Side-chain swaps in a nanobody modelled against an ArsR-type protein

The target, a bacterial HTH arsR-type domain-containing protein, possibly one domain of a longer chain: MQDLKTVIKILKAISDEGRLRIISLLISKKDLCVCEIRDLIGLSQSTISSHLKKLENSGLVNFNKDGKWINYNLDPNLDPGTKKLLKNIISIIKDDPRIRDDLARLVNVNREDICNRQ

The starting binder, a nanobody (VHH) of 121 residues: QVQLVESGGGLVQAGGSLRLSCAASGFTDGLGMFHWYRQAPGKEREWVAAILLVGGFTHYADSVKGRFTISRDNAKNTVYLQMNSLKPEDTAVYYCNVQFLDVELGMRSYWGQGTQVTVSS

The two are predicted to dock like this:
């Protein structure tokens, strides 16, 4: 169950082009690291990190460590209603050129090629 | 429960073709991403192709580009991998994977059991 304050907090967190673009990625693919998100969105690492922090503070996104990787995902404890809301929003904007470009590039993501320059 | 069942594998001569199928059950979402992976004996699992369910965007590993085509039939909830101009190096167990946001469970990743493809010279 979600109260009004929680819903307002969520809505404020996604009322940003960059943050909504990040949500479109995380709803489509599991376990993305910062460098993958940065490569896909094309913003600076500091901007991406700031967006991820705001999404985390709102309860929408969390991360976990998997060996050397820090994986970002939608928070597994999100209310089903909130998950449904996010899916509906992304479905509404799926044909926006920016979202289409992001999703087209998402299918190309190879973590080892992008994030591991060794 | 989401289940993925691969089929269509078999023995084929080099230069031949096969079409793999990945039938999904318990999954009807139009958002998410399907992958094909393969694993040859003694080697690490290798990514082959992906299709994003929204928009139908596709991408391929360099080793299969131009020879393999990933596609989807929404009515049958099935993803295909058309493999043409097969080479002995394509011999592997092929696995299907789907990732999507489950409203009840969150982001989920499911794997099939695999189907064997053997390409003889």
């Amino acid at each position: 169950m979600q109260d009004l304050k929680t819903v307002i907090k969520i809505l404020k967190a996604i009322s940003d082009e960059g943050r909504l673009r990040i949500i479109s990625l995380l709803i489509s693919k599991k376990d993305l690291c910062v460098c993958e998100i940065r490569d896909l969105i094309g913003l600076s690492q500091s901007t991406i990190s700031s967006h991820l922090k705001k999404l985390e503070n709102s309860g929408l996104v969390n991360f976990n460590k998997d060996g050397k990787w820090i994986n970002y995902n939608l928070d597994p404890n999100l209310d089903p209603g909130t998950k449904k809301l996010l899916k509906n929003i992304i479905s509404i904007i799926k044909d926006d050129p920016r979202i289409r470009d992001d999703l087209a590039r998402l299918v190309n993501v190879n973590r080892e090629d992008i994030c591991n320059r060794q | 429960q989401v289940q993925l069942v691969e089929s269509g594998g078999g023995l084929v001569q080099a230069g031949g073709s096969l079409r793999l199928s990945c039938a999904a059950s318990g999954f009807t979402d139009g958002l998410g991403m399907f992958h094909w992976y393969r694993q040859a004996p003694g080697k690490e699992r290798e990514w082959v192709a992906a299709i994003l369910l929204v928009g139908g965007f596709t991408h391929y590993a360099d080793s299969v580009k131009g020879r393999f085509t990933i596609s989807r039939d929404n009515a049958k909830n099935t993803v295909y991998l058309q493999m043409n101009s097969l080479k002995p190096e394509d011999t592997a167990v092929y696995y299907c994977n789907v990732q999507f946001l489950d409203v009840e469970l969150g982001m989920r990743s499911y794997w099939g059991q695999g189907t064997q493809v053997t390409v003889s010279s």

The site was a largely helical surface of the target that mixed hydrophobic residues, such as Ile27, Leu103 and Val107, with basic ones, including Lys29, Lys30, Lys83, Lys87, Lys94 and Arg100. All three of the nanobody's binding loops, CDR1, CDR2 and CDR3, reached it. Residues are numbered sequentially along each chain, not by an antibody scheme.

Nothing was measured: the structures were computed, and each effect on binding was judged from how a model rated the predicted interface. Every mutant was made from, and compared with, the current lead, initially the starting nanobody.

The first mutant had phenylalanine in place of Leu31, a CDR1 residue that rested on the target's Lys87. Predicted binding was stronger, and this became the current lead. The ring kept Lys87 and also reached the target's Ile27, Ile90 and Ser91, although the binder's Glu104 lost a backbone hydrogen bond to Lys83. The larger, flat side chain probably covered a nonpolar patch that leucine had left open.

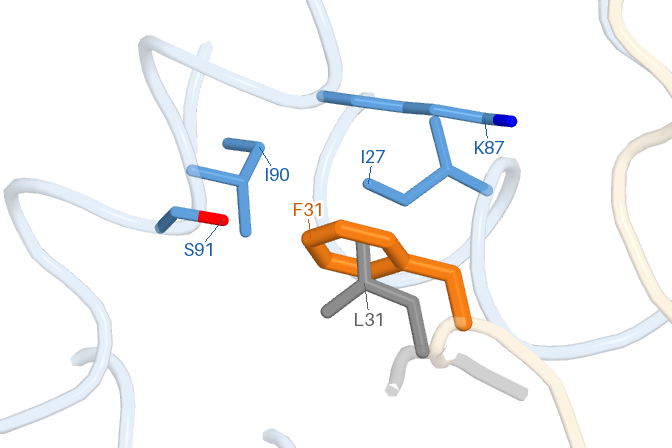
Phenylalanine (orange) in place of Leu31 (gray), with the target's Ile27, Lys87, Ile90 and Ser91 in blue. Only one of the repeated predictions is pictured each time, with dashes for its possible hydrogen bonds; the text goes by what most predictions agree on, which may be fewer bonds.

Glycine in place of Phe31 then removed the ring that lay against the target's Ile27, Lys87, Ile90 and Ser91. The swap was predicted to be deleterious. Glycine only grazed the target's Ile27 and Ser28. The binder's Thr28 gained hydrogen bonds to Lys87, but its Asp29 lost a salt bridge to that lysine. The new bonds apparently could not make up for an uncovered patch and a lost charge pair.

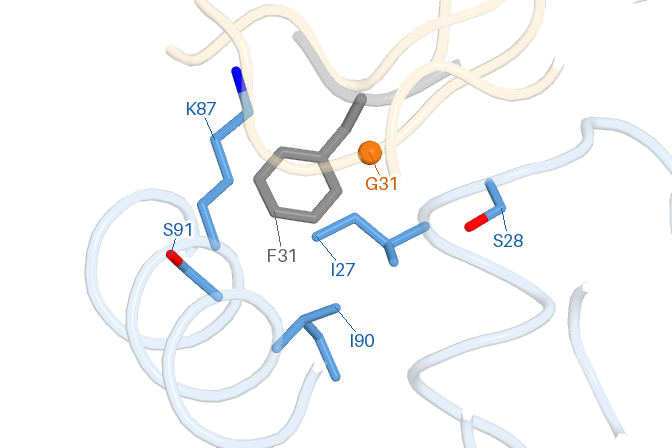
Glycine in place of Phe31, with the target's Ile27, Ser28, Lys87, Ile90 and Ser91.

In CDR3, isoleucine was tried in place of Val103, which touched the target's Pro80 and Lys84 and made a backbone hydrogen bond to Lys83. Predicted binding was about the same, so valine stayed. Isoleucine kept those interactions and added packing against Lys83 and Lys87, while the binder's Glu104 came off Pro80. The gain and the loss may have cancelled.

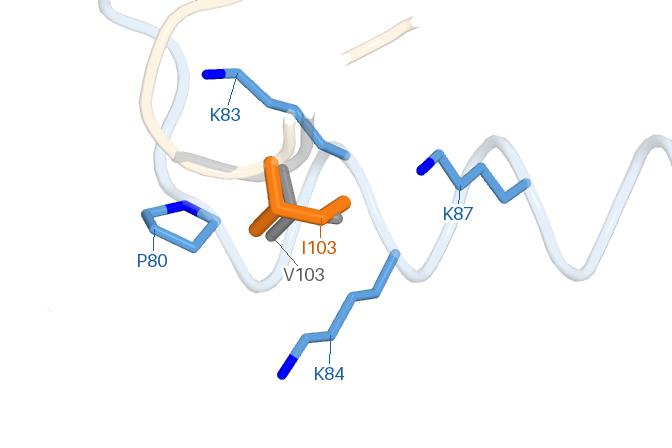
Isoleucine in place of Val103, with the target's Pro80, Lys83, Lys84 and Lys87.

Further along CDR3, tryptophan went in place of Met107, which lay against the target's Ile27, Lys29 and Lys30. This mutant outperformed the current lead in silico by a wide margin and replaced it. Tryptophan retained those partners and added the target's Ser28. Some packing disappeared elsewhere, including that of the binder's Phe31 on Ser91. A broad, rigid indole probably suited this stretch better than flexible methionine, since lysines offer long hydrocarbon stems for a ring to lie on.

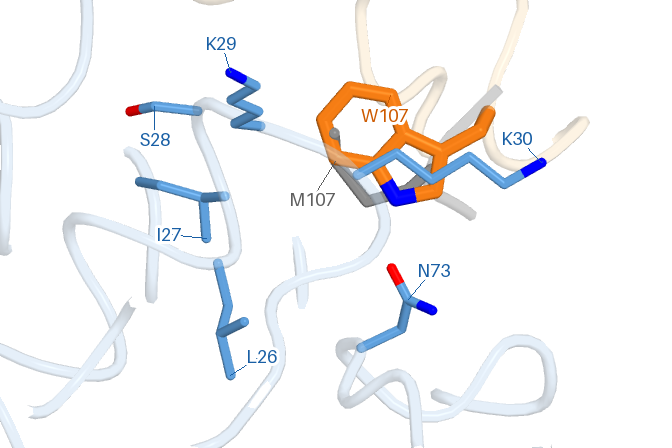
Tryptophan in place of Met107, with the target's Leu26, Ile27, Ser28, Lys29, Lys30 and Asn73.

Next came isoleucine in place of Met33, a CDR1 residue in contact with the target's Val107. The change was predicted to be neutral and was not kept. Isoleucine leaned on the target's Lys29 instead, seemingly trading one modest contact for another of similar worth.

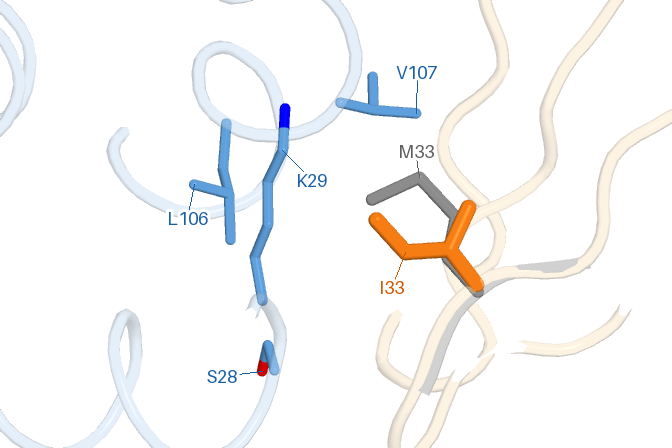
Isoleucine in place of Met33, with the target's Ser28, Lys29, Leu106 and Val107.

The binder's Val54, in CDR2, sat against the target's Lys94 and Leu103. With isoleucine in place of Val54, the nanobody performed about as well in silico, and the current lead stood. The partners were unchanged, suggesting that the extra carbon found nothing useful to cover.

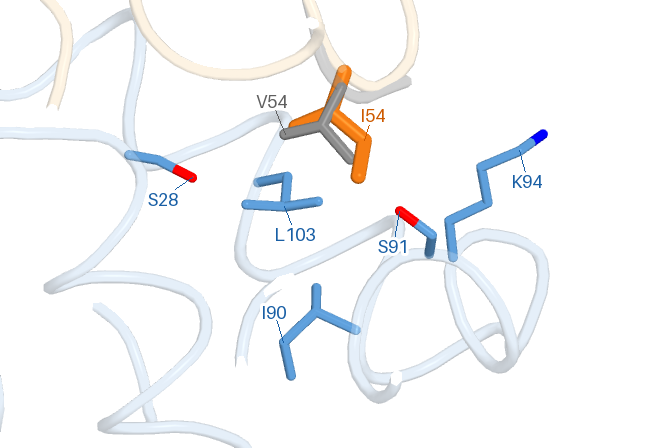
Isoleucine in place of Val54, with the target's Ser28, Ile90, Ser91, Lys94 and Leu103.

Isoleucine in place of Val103 was revisited, now alongside the binder's Trp107. Here valine already touched the target's Pro80, Lys83, Lys84 and Lys87, with its backbone bonded to Lys83. Again the swap was predicted to be neutral, and valine remained. Isoleucine kept the hydrogen bond and most of the packing, though not that on Lys83. Either branched side chain seemed adequate.

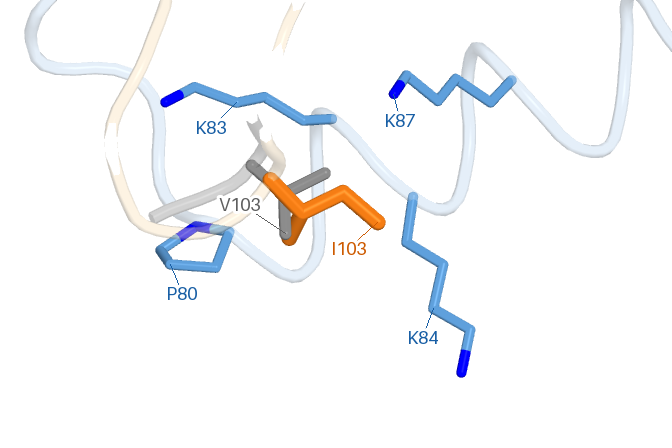
Isoleucine in place of Val103 in the Trp107 background, with the target's Pro80, Lys83, Lys84 and Lys87.

Another mutant carried tryptophan in place of Val103, amid the same target proline and lysines. It was expected to be a much weaker binder. The indole barely brushed Pro80, Lys83 and Lys87, the backbone hydrogen bond was gone, and the binder's Glu104 left Pro80. Tryptophan was probably too bulky to let the loop sit as close as valine or isoleucine had.

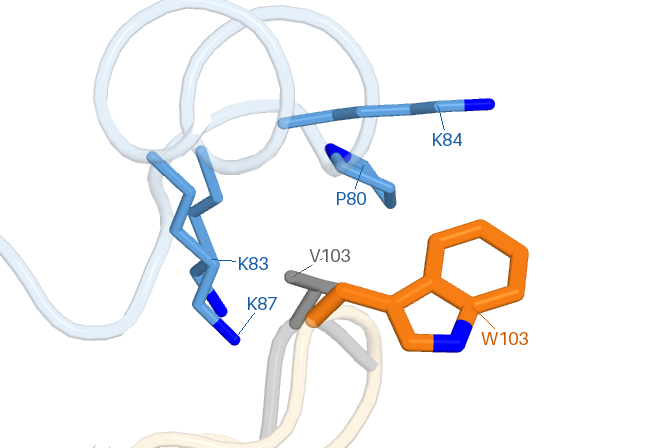
Tryptophan in place of Val103, with the target's Pro80, Lys83, Lys84 and Lys87.

Back in CDR2, proline was put in place of Val54, the residue lying on the target's Lys94 and Leu103. The swap was predicted to be beneficial, and the mutant became the current lead. Proline touched the same residues, while the binder's Phe31 regained the target's Ser91. The local contacts did not explain the gain. Proline restricts the backbone, so it may have steadied the loop in a way that valine and isoleucine could not.

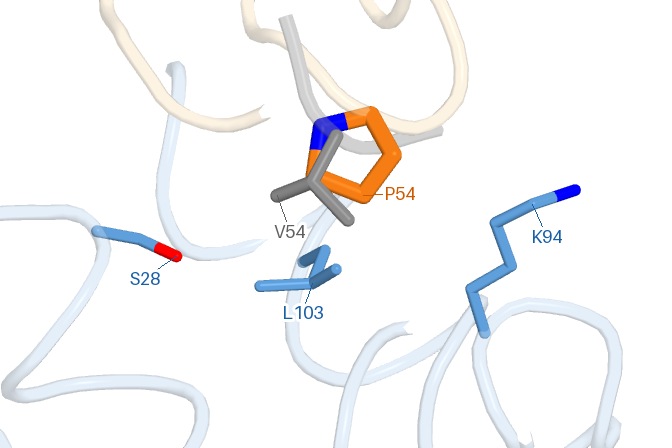
Proline in place of Val54, with the target's Ser28, Lys94 and Leu103.

Glutamate in place of Leu101 altered a CDR3 residue that packed against the target's Lys87 and bonded to it through the backbone. Predicted binding was weaker. Glutamate kept the hydrogen bond and formed a salt bridge with the target's Lys83, but it no longer packed on Lys87. The binder's Phe31 also lost Ser91, and its Pro54 lost Lys94. An exposed salt bridge competes with water, and this one probably repaid less than leucine's fit had provided.

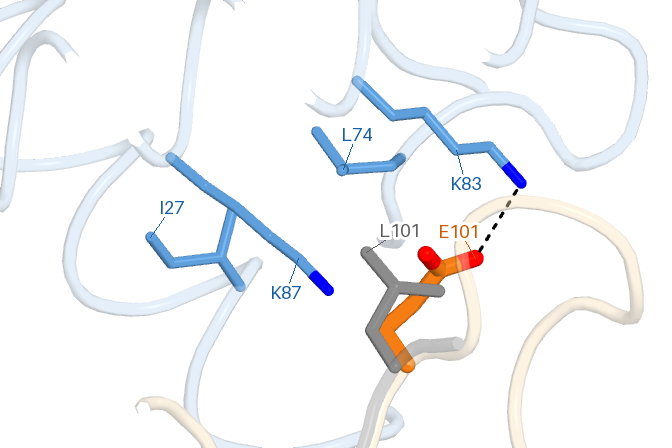
Glutamate in place of Leu101, with the target's Ile27, Leu74, Lys83 and Lys87.

The neighbouring swap was glutamine in place of Asp102, which made only glancing contact with the target's Lys83. This mutant badly underperformed in silico. Glutamine hardly touched Lys83 either, and the binder's Pro54 lost the target's Lys94. Such small contact changes did not account for so large a drop. Aspartate's charge may have attracted the nearby lysines from a distance, or its side chain may have helped shape CDR3.

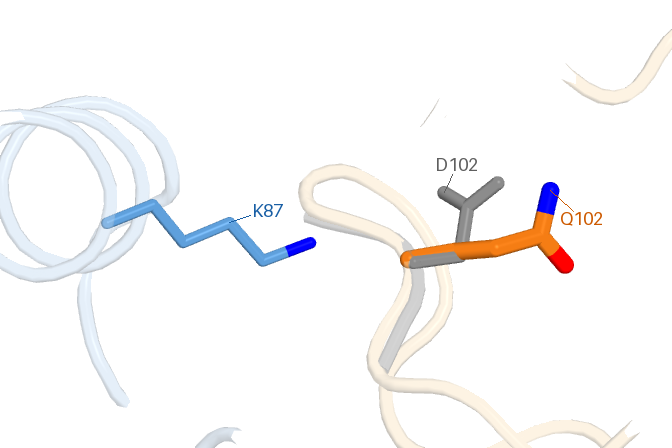
Glutamine in place of Asp102, with the target's Lys87.

Tyrosine in place of Phe31 added a hydroxyl to the ring lying on the target's Ile27, Lys87, Ile90 and Ser91. The result was expected to be a weaker binder. Tyrosine hydrogen-bonded to the target's backbone at Lys87 and Ser91, but packing on Ser91 was lost, as was that of the binder's Pro54 on the target's Leu103. Accommodating the hydroxyl may have shifted the ring and the neighbouring loop.

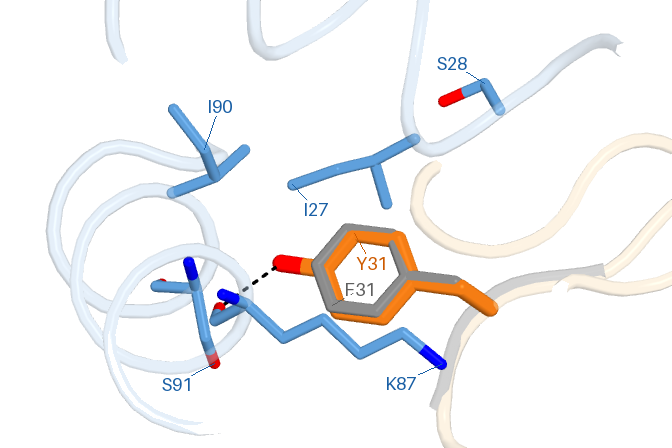
Tyrosine in place of Phe31, with the target's Ile27, Ser28, Lys87, Ile90 and Ser91.

Serine was then tried in place of Asp102, the residue just within reach of the target's Lys83. Predicted binding fell. Serine remained equally marginal. The binder's Leu101 gained the target's Ile27, but its Pro54 lost Lys94 and its Val103 lost packing on Lys83. Both a short and a long uncharged replacement had now fallen short, which was consistent with a role for the carboxylate but did not prove one.

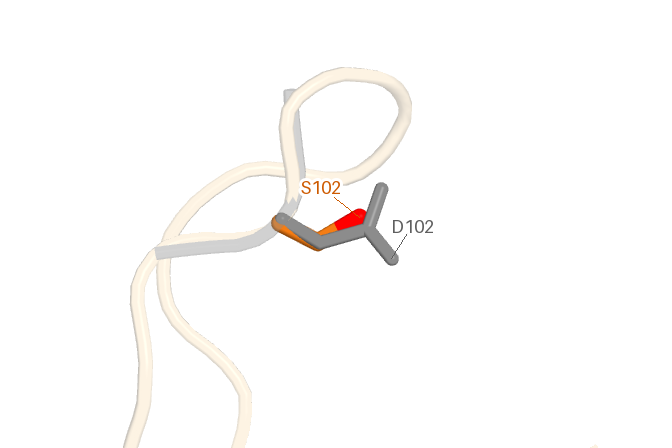
Serine in place of Asp102, with no target residue near enough to be drawn.

In CDR2, leucine went in place of Phe57, whose ring spanned the target's Arg100, Leu103, Ala104 and Val107. The swap was predicted to be strongly deleterious. Leucine held only Arg100 and Leu103. The binder's framework Trp47 picked up Val107, but its Leu52, Pro54 and Leu101 each lost packing. Leucine was probably too short to cover this helical face, and the surrounding interface loosened.

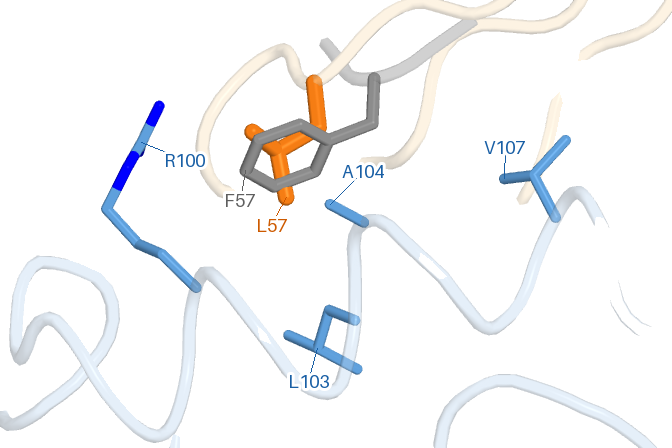
Leucine in place of Phe57, with the target's Arg100, Leu103, Ala104 and Val107.

Methionine in place of Phe57 put a flexible chain where the ring had covered that same target helix. It underperformed in silico, though less severely than leucine. Methionine reached Arg100, Leu103 and Ala104 but missed Val107, and the binder's Pro54 and Leu101 again lost packing. The order of phenylalanine, methionine and leucine suggested that coverage of the helix mattered more than hydrophobicity alone.

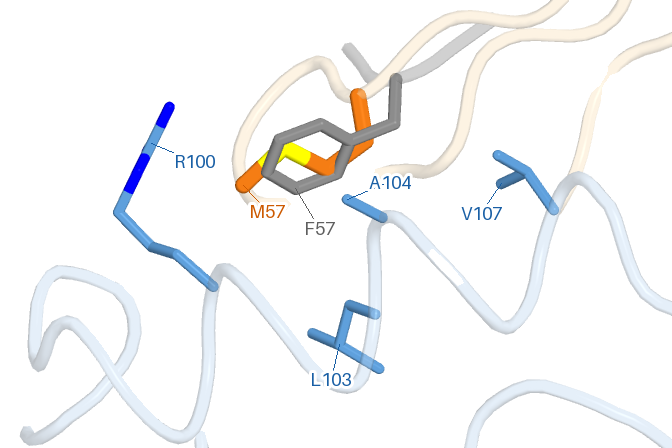
Methionine in place of Phe57, with the target's Arg100, Leu103, Ala104 and Val107.

Aspartate in place of Phe31 introduced a negative charge where the ring met the target's Ile27, Lys87, Ile90 and Ser91. Predicted binding was weaker. Aspartate made no lasting contact, even with Lys87 nearby, and the binder's Pro54 came away from the target's Lys94 and Leu103. A short, charged group presumably preferred water to this mostly nonpolar patch.

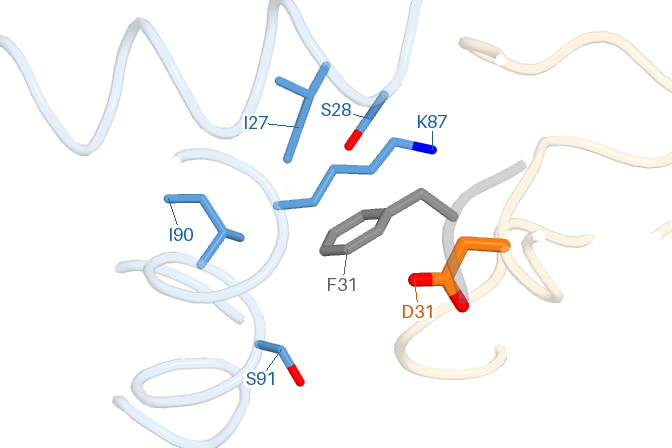
Aspartate in place of Phe31, with the target's Ile27, Ser28, Lys87, Ile90 and Ser91.

Valine in place of Leu101 shortened the side chain resting on the target's Lys87. This swap was predicted to be deleterious. Valine kept the backbone hydrogen bond but packed against the target's Ile27 and Leu74 instead, and the binder's Val103 lost packing on Lys83 and Lys87. Like glutamate, valine gave up the packing on Lys87, so leucine's shape may have been what seated this part of the loop.

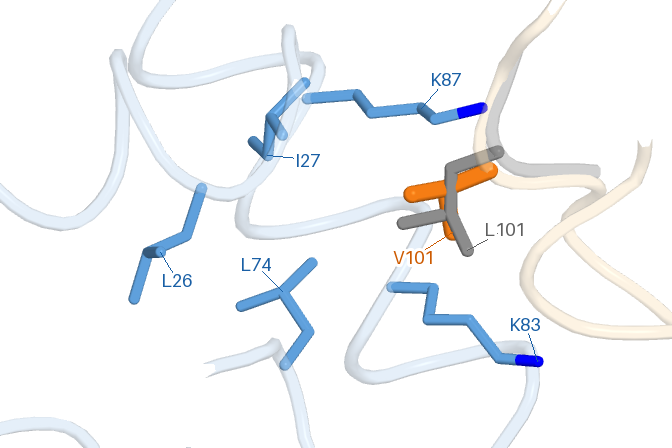
Valine in place of Leu101, with the target's Leu26, Ile27, Leu74, Lys83 and Lys87.

The best design overall carried phenylalanine in place of Leu31, proline in place of Val54 and tryptophan in place of Met107. Its interface was modelled with confidence, and its predicted binding was much stronger than that of the starting nanobody.

Its sequence was: QVQLVESGGGLVQAGGSLRLSCAASGFTDGFGMFHWYRQAPGKEREWVAAILLPGGFTHYADSVKGRFTISRDNAKNTVYLQMNSLKPEDTAVYYCNVQFLDVELGWRSYWGQGTQVTVSS

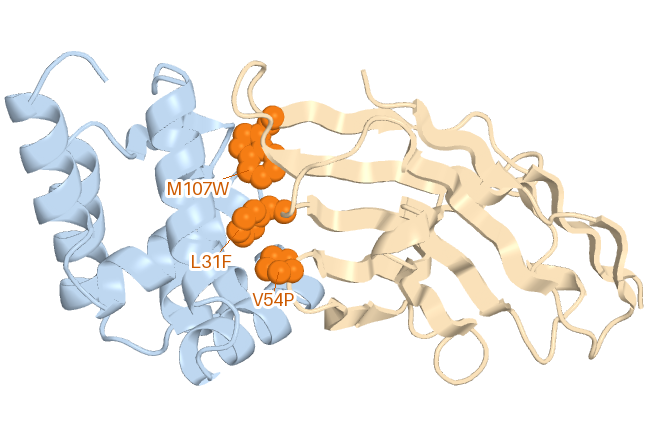
The final complex, with the target in pale blue, the binder in pale orange and the side chains that differ from the start as orange spheres.

Against this target, the predictions favored aromatic rings at three binder positions: Phe31 over the target's Ile27, Lys87, Ile90 and Ser91; Phe57 across its Arg100, Leu103, Ala104 and Val107; and Trp107 along its Ile27 to Lys30. They also favored proline at binder position 54, leucine at 101, aspartate at 102 and a compact branched residue at 103, while position 33 accepted methionine or isoleucine. The binder's Asp29 retained its salt bridge to the target's Lys87, though it was never swapped.

The predictions disfavored removing the ring at binder position 31 or 57, adding a hydroxyl at 31, shortening 101, neutralizing 102 and putting a bulky ring at 103. Despite the site's many lysines, new acidic residues at 31 and 101 lowered predicted binding. In these models, the lysines served largely as surfaces to pack against, and well-fitted nonpolar side chains fared better than added salt bridges or hydrogen bonds.